The target is an acyl carrier protein from Pseudobdellovibrionaceae, possibly a single domain of it; proteins of this family carry growing acyl chains during fatty acid synthesis. The site is a largely helical surface with exposed hydrophobic side chains, bordered by acidic and other polar residues.

Target sequence: MNQYSTQVVDIVNNILHEKFEVPKDALVPTANLKEDLQLDSLDFVDMFILLEQETGKNPQNVDFMKIKNLGDIYQLVSELTVQETVN

The starting design is a 72-residue minibinder that meets the site mainly through its third helix: SPPPLPTEKEIDELIEEALEYAKQYPGEAPEYTKEELKRYAEAYLRRGPVSARRLQYFLLAMIAYGPPAFPQ

In silico complex, binder last:
């Protein structure tokens, strides 16, 4: 069962597939962003800028050392979108 | 209007913040000197106009994921 909303998954997967040409069948939560999806540090910069544009939120407190897998990106985006609704 | 480009002071502040971030991960983060981070920041800025936010992400990505493929 997917722990993340369809909106979160769609935002992230569309960016990775459309902008970074990641195959849809590679987009699983356990996929390592660097080793499995083959994103380099420049790709990470572009991805985070695009995430900010799509969510309207600035991830100022992101600990990049803790973001290794696609699931970590889903968690980040979920926190950015959920923070408006939790209060 | 386009976002302002980072000033020299802002660049220095972002480099110091990245060095401080790396200290939280001894043995895991690459050990960059201040001079190395400045060279990479300058190389990144030469690739085109870059906002302070994009430069910040670049420096943090270097700490977390290693240096980019472009040589100095």
């Amino acid at each position: 069962m997917n722990q993340y909303s369809t909106q979160v998954v769609d935002i992230v997967n569309n960016i990775l597939h459309e902008k970074f040409e990641v195959p849809k069948d590679a987009l699983v939560p356990t996929a390592n962003l660097k080793e499995d999806l083959q994103l380099d540090s420049l790709d990470f910069v572009d991805m985070f800028i695009l995430l900010e544009q799509e969510t309207g939120k600035n991830p100022q407190n992101v600990d990049f050392m803790k973001i290794k897998n696609l699931g970590d990106i889903y968690q980040l985006v979920s926190e950015l979108t959920v923070q408006e609704t939790v209060n | 209007s386009p976002p302002p480009l980072p000033t020299e002071k802002e660049i220095d502040e972002l480099i110091e913040e990245a060095l401080e971030y790396a200290k939280q991960y001894p043995g895991e983060a690459p050990e960059y000197t201040k001079e190395e981070l400045k060279r990479y920041a300058e190389a990144y800025l030469r690739r085109g106009p870059v906002s302070a936010r994009r430069l910040q992400y670049f420096l943090l990505a270097m700490i977390a994921y290693g240096p980019p493929a472009f040589p100095q």

All structures and outcomes here are computed, and none comes from a binding measurement. Each trial mutates the current lead, initially the starting design, and is compared with it. Residues belong to the binder unless identified as the target's.

## Trial 1

In R47→Q/R53→A/A61→P, the original R47 in helix 2 only grazes target L42. In helix 3, R53 forms a salt bridge with target E52 and lies against target N58, while A61 rests on target S41. The variant is a poorer predicted binder and is dropped. It cannot be placed on the target with confidence, so new contacts cannot be assigned. A proline may distort helix 3, and alanine cannot keep the salt bridge, but the mutations are not tested separately.

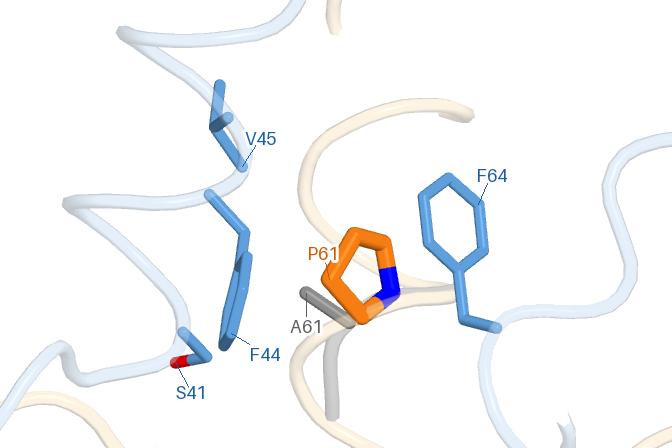
A61→P with target S41, F44, V45 and F64; in the close-ups, the old side chain is gray, the new one orange and the target's residues blue. Here and below, any dashes link polar atoms that lie close in one sampled model; some don't hold up in repeat predictions, and the text doesn't count them.

## Trial 2

G27→D/G48→S/R54→A replaces two loop glycines that have no persistent target contact, along with R54 in helix 3, which pairs with target D46 and leans on target I49. Predicted binding is about the same, and the current lead stands. D27 and S48 stay clear of the target, A54 merely brushes target V45 and I49, and Y21 loses its packing against target M65. The salt bridge to D46 appears dispensable, unless the loop mutations mask its loss.

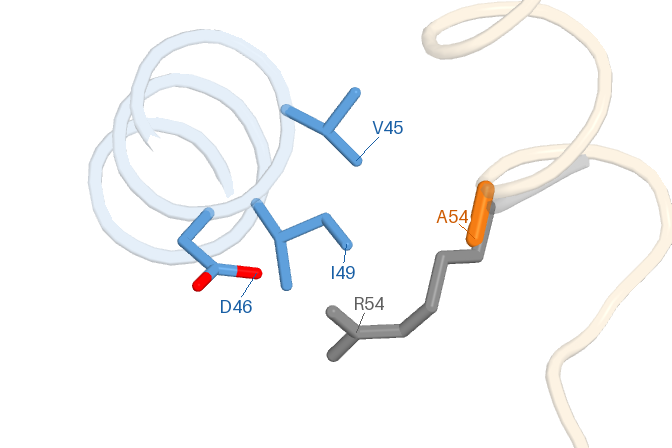
R54→A with target V45, D46 and I49.

## Trial 3

A61→L enlarges the helix 3 residue that rests on target S41. The result is a better predicted binder, which becomes the current lead. L61 reaches target F44, V45, F48 and F64, and Y57 gains packing against target E52. Leucine suits a helix and probably fills a hydrophobic hollow that the methyl group of alanine leaves largely empty.

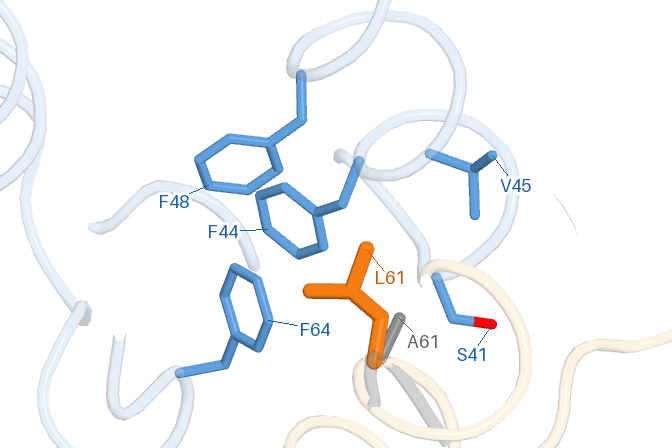
A61→L with target S41, F44, V45, F48 and F64.

## Trial 4

Y65→I alters the end of helix 3. The tyrosine lies against target F44 and hydrogen-bonds to the backbone of target F64 and I67, while its own backbone bonds to target K34. The variant is neither a better nor a poorer predicted binder and is not kept. I65 retains the K34 bond and sits against target S41 and F44, but the bonds to F64 and I67 disappear, as does Y21's packing on target M65. The tyrosine's side-chain hydrogen bonds seem to be replaceable by nonpolar contact.

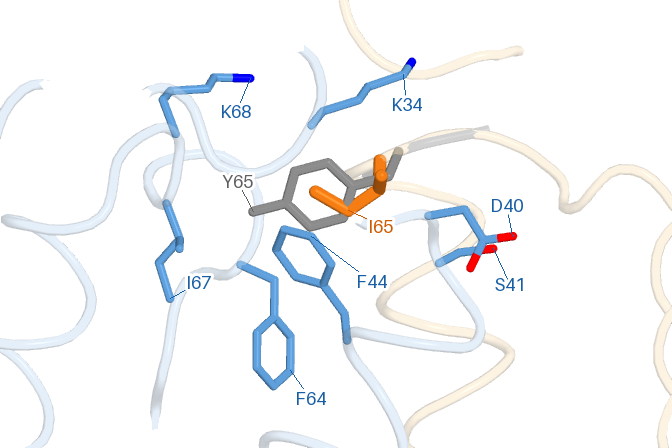
Y65→I with target K34, D40, S41, F44, F64, I67 and K68.

## Trial 5

F58→L removes a helix 3 ring that covers target L42 and V45. Predicted binding hardly moves, so F58 stays. L58 contacts only V45. The loss may be tolerated because Y44, P68 and F70 also surround target L42.

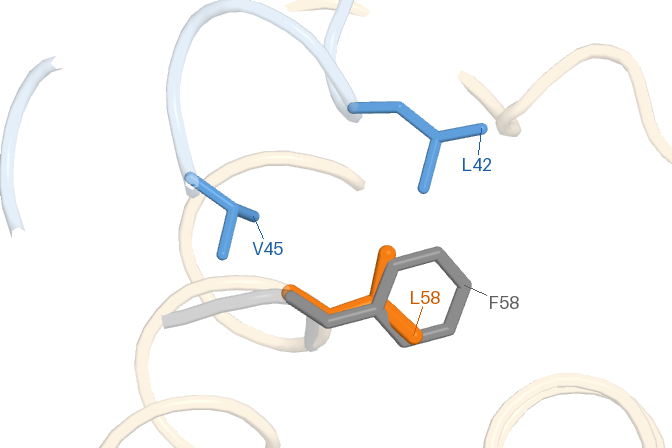
F58→L with target L42 and V45.

## Trial 6

P68→Y acts on the loop after helix 3, where the proline nestles against target L42. This gives a poorer predicted binder, and the proline is retained. Y68 leaves L42 and makes only glancing contact with target K34, while the backbone hydrogen bond from G66 to target S41 is lost. Proline's constrained backbone probably holds the loop in a shape that supports both interactions.

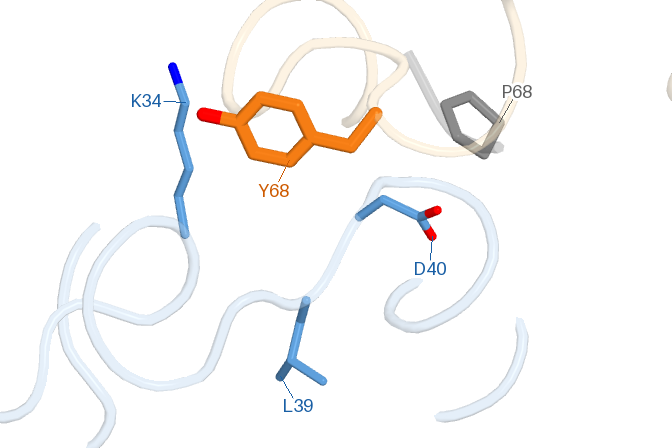
P68→Y with target K34, L39 and D40, the old binder superimposed on the new pose.

## Trial 7

Y57→F removes the hydroxyl from a helix 3 residue that contacts target V45, F48, I49, E52 and F64 and hydrogen-bonds to E52. The phenylalanine variant is a poorer predicted binder and is set aside. Its ring keeps the hydrophobic partners and adds target P59, but no longer engages E52. The hydroxyl therefore seems to matter: tyrosine can cover a nonpolar patch while bonding to a polar group at its edge.

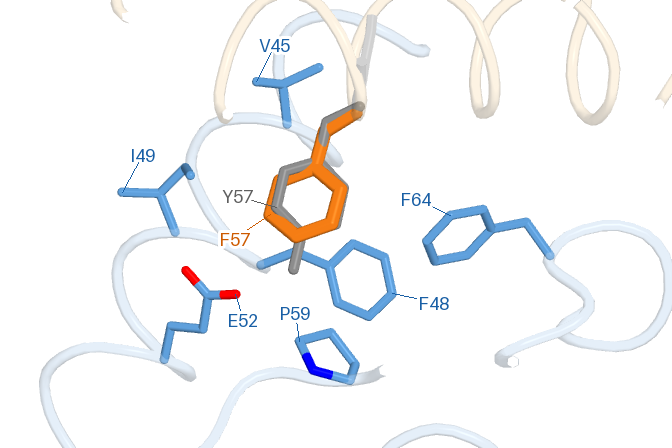
Y57→F with target V45, F48, I49, E52, P59 and F64.

## Trial 8

Y65→F likewise removes a hydroxyl, here from the tyrosine that lies on target F44 and bonds to the backbone of target F64 and I67. The two designs are comparable predicted binders, and the current lead is unchanged. F65 keeps the backbone bond to target K34 and packs against target F44 and I67. As with isoleucine, losing the side-chain hydrogen bonds has little apparent cost, so a hydroxyl's value evidently depends on its position.

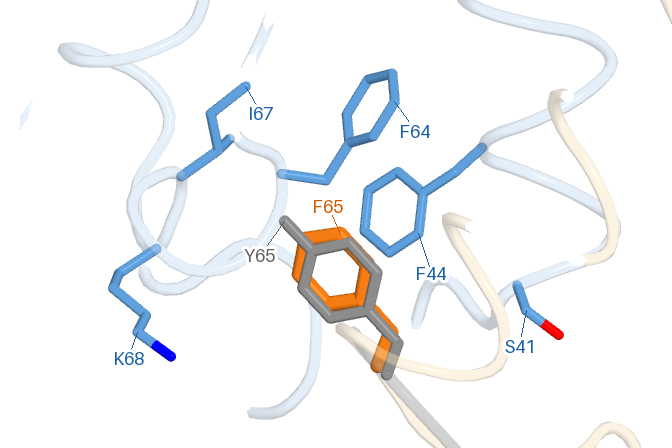
Y65→F with target S41, F44, F64, I67 and K68.

## Trial 9

R54→W puts a large aromatic group in place of the arginine that pairs with target D46 and touches target I49. It makes no clear difference to predicted binding and is not carried forward.

W54 spreads over target F48, I49, E52 and N58, and its neighbors rearrange. R47 takes over the salt bridge to target D46, Y44 reaches target V45, and Y57 bonds to the backbone of target P59. However, R53 loses its salt bridge to target E52, and Y57 leaves target V45 and I49. The gains and losses plausibly cancel.

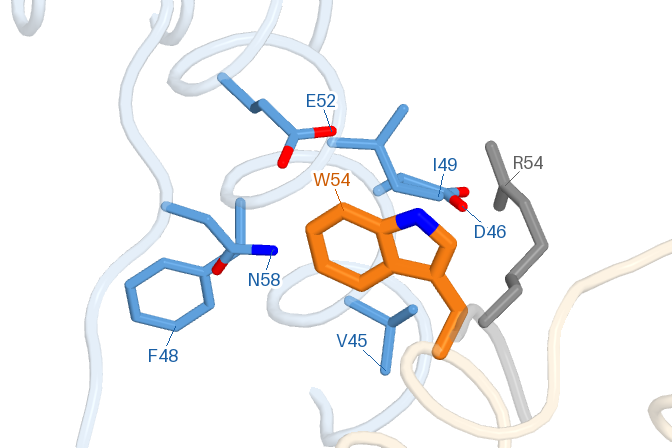
R54→W with target V45, D46, F48, I49, E52 and N58.

## Trial 10

F58→L/L61→E/Y65→R changes three residues along helix 3. F58 covers target L42 and V45, L61 sits among target F44, V45, F48 and F64, and Y65 contacts target K34, F44, F64 and I67. The combination is a far poorer predicted binder and is discarded.

L58 scarcely reaches its partners, and E61 keeps only target F44 and F64. R65 retains the contacts with target F44, F64 and I67, but loses the K34 bond and brings a positive charge near target K68. R53 gains some packing on target E52. Since F58→L alone is neutral, the likely causes are a carboxylate in the hydrophobic hollow and repulsion at position 65, although their shares are unknown.

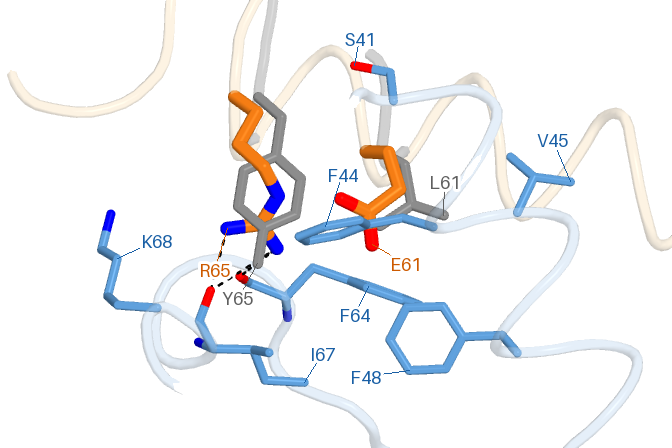
Y65→R and L61→E with target S41, F44, V45, F48, F64, I67 and K68.

## Trial 11

P3→L/K38→R/Y65→V combines mutations at two positions without lasting target contact, in the N-terminal loop and helix 2, with another replacement of the tyrosine beside target F44. A better predicted binder emerges and takes over as the current lead, with all three mutations.

L3 and R38 make no lasting contact either. V65 keeps the backbone bond to target K34 and fits against target D40, S41 and F44, while Y21 loses its packing on target M65. A compact side chain may suit this corner, but the similar isoleucine gives no gain, and indirect effects of L3 or R38 cannot be excluded.

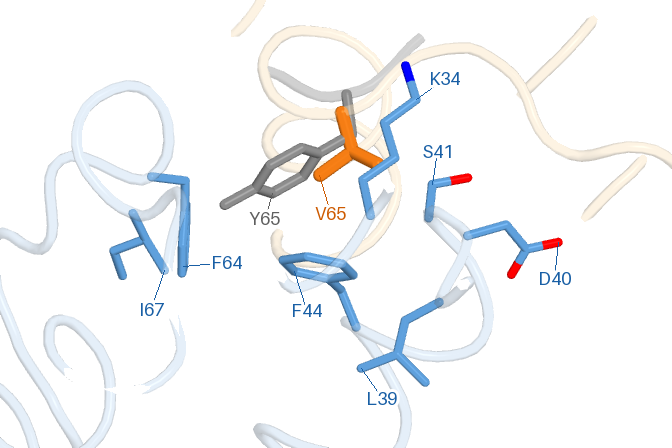
Y65→V with target K34, L39, D40, S41, F44, F64 and I67.

## Trial 12

Y21→F/Y25→W/Y44→R replaces three tyrosines. Y21 in helix 1 hydrogen-bonds to target D63 and the backbone of target F64 and M65. Y25, in the following loop, also bonds to target D63 and lies against target M65, while Y44 in helix 2 touches target L42. This variant is a much poorer predicted binder and is rejected. No reliable bound arrangement is found. Losing both hydroxyls at D63 could undo a polar anchor, and a charge beside L42 could add to the cost, but no single mutation can be blamed.

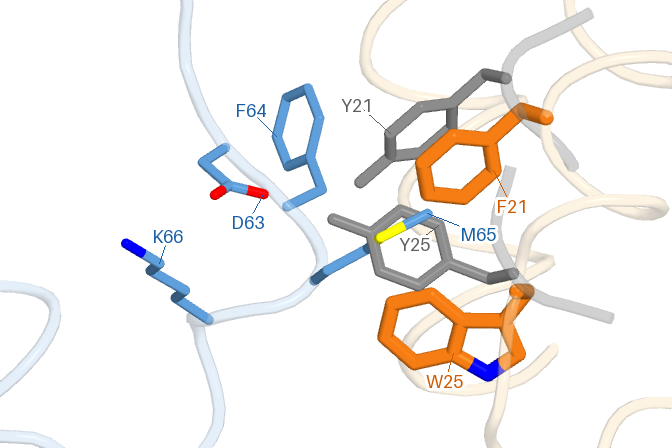
Y25→W and Y21→F with target D63, F64, M65 and K66.

## Trial 13

R53→Y replaces an arginine that lies against target E52 and N58, forming a salt bridge with the first and a hydrogen bond with the second. Predicted binding remains level, and R53 is kept. Y53 hydrogen-bonds to target E52 and packs against it and target I49, while Y57 loses its packing on E52. A neutral hydrogen-bond donor can apparently stand in for the charge here.

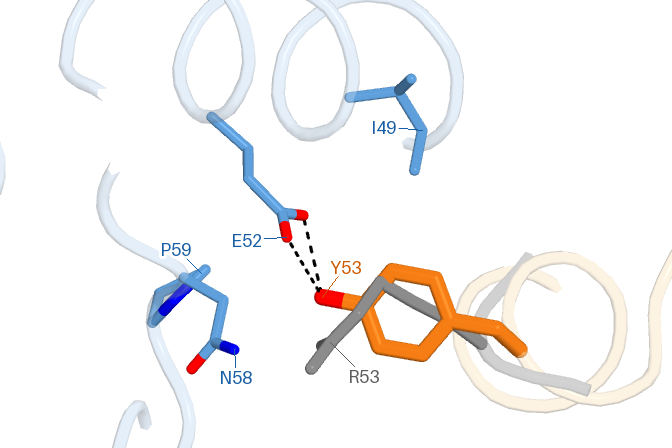
R53→Y with target I49, E52, N58 and P59.

## Trial 14

L61→N places a polar side chain of similar size where leucine contacts target F44, V45, F48 and F64. Compared with the current lead, it is a poorer predicted binder, so leucine remains. N61 still touches the three phenylalanines but loses V45, and Y57 no longer packs on target E52. Burying an amide among nonpolar groups probably costs hydration without supplying hydrogen bonds in return.

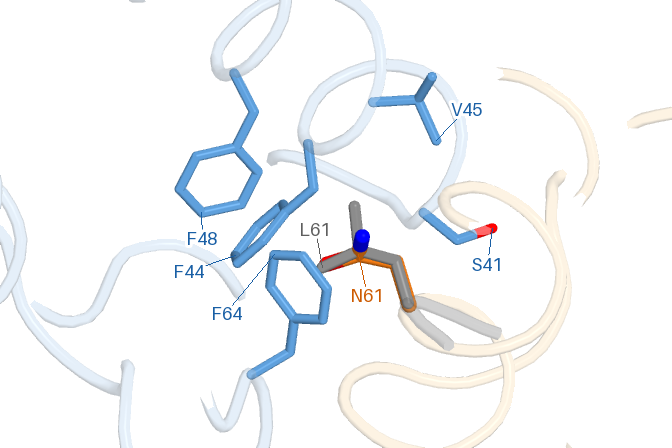
L61→N with target S41, F44, V45, F48 and F64.

## Trial 15

A69→P changes a residue in the C-terminal loop that only skims target D40. The mutation yields a better predicted binder, now the current lead. P69 packs against target D40 and L42, and R53 gains a hydrogen bond to the backbone of target P59. A proline next to P68 probably stiffens the loop while adding nonpolar surface against L42.

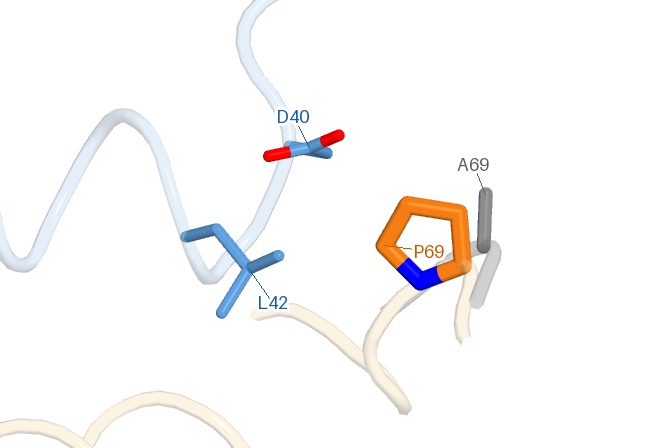
A69→P with target D40 and L42.

## Trial 16

L5→E introduces a charge in the N-terminal loop, where the leucine has no sustained contact with the target. The variant is an equivalent predicted binder and is not adopted. E5 also stays off the interface, consistent with the lack of effect. Y57 picks up a contact with target P59, with no evident link to the mutation.

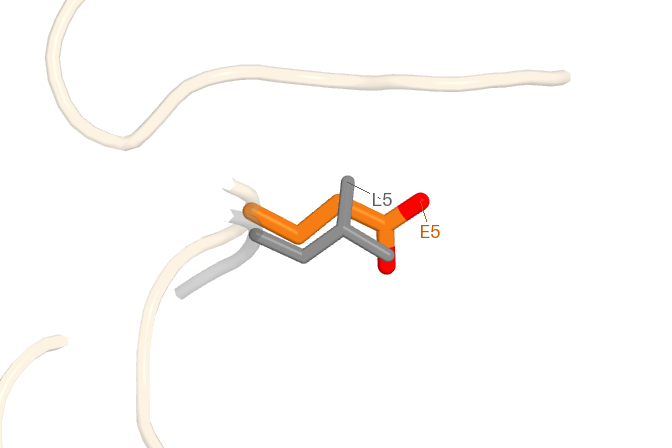
L5→E, with no target residue near enough to be drawn.

## Final design

The best design comes from trial 15 and carries P3→L/K38→R/A61→L/Y65→V/A69→P. It is a far better predicted binder than the starting design, and its interface is modelled with confidence.

Final sequence: SPLPLPTEKEIDELIEEALEYAKQYPGEAPEYTKEELRRYAEAYLRRGPVSARRLQYFLLLMIAVGPPPFPQ

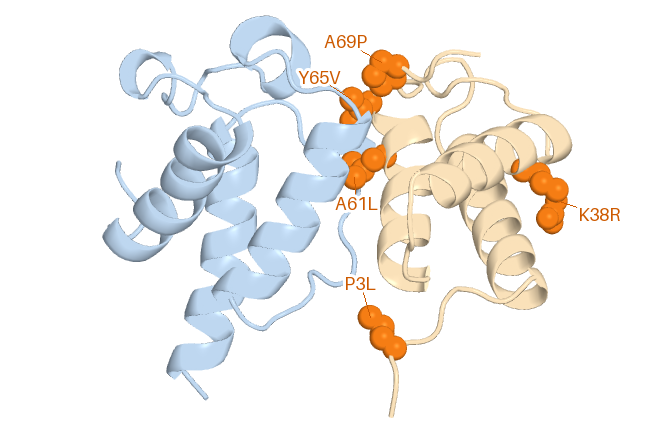
The whole final complex, with the target in pale blue, the binder in pale orange and side chains that differ from the start as orange spheres.

## What the predictions favor

At the center, the predictions favor a hydrophobic side chain at binder position 61 to fill the hollow formed by target F44, V45, F48 and F64; leucine outperforms both alanine and asparagine. Position 57 favors tyrosine, with its ring on the same patch and its hydroxyl at target E52. In the C-terminal loop, prolines at 68 and 69 are favored against target L42. Y21 and Y25 hydrogen-bond to target D63 and are best retained, although they are tested only together with Y44.

Other positions are more permissive. Position 65 accepts tyrosine, phenylalanine, isoleucine or valine, each preserving the backbone bond to target K34. Position 58 tolerates leucine, and the salt bridges from R53 and R54 can each be exchanged for other contacts without predicted gain or loss.

The predictions argue against a polar residue at 61, removing the Y57 hydroxyl and replacing P68 with tyrosine. On the weaker evidence of combined mutations, they also discourage proline within helix 3, a negative charge in the hydrophobic hollow and a positive charge near target K68.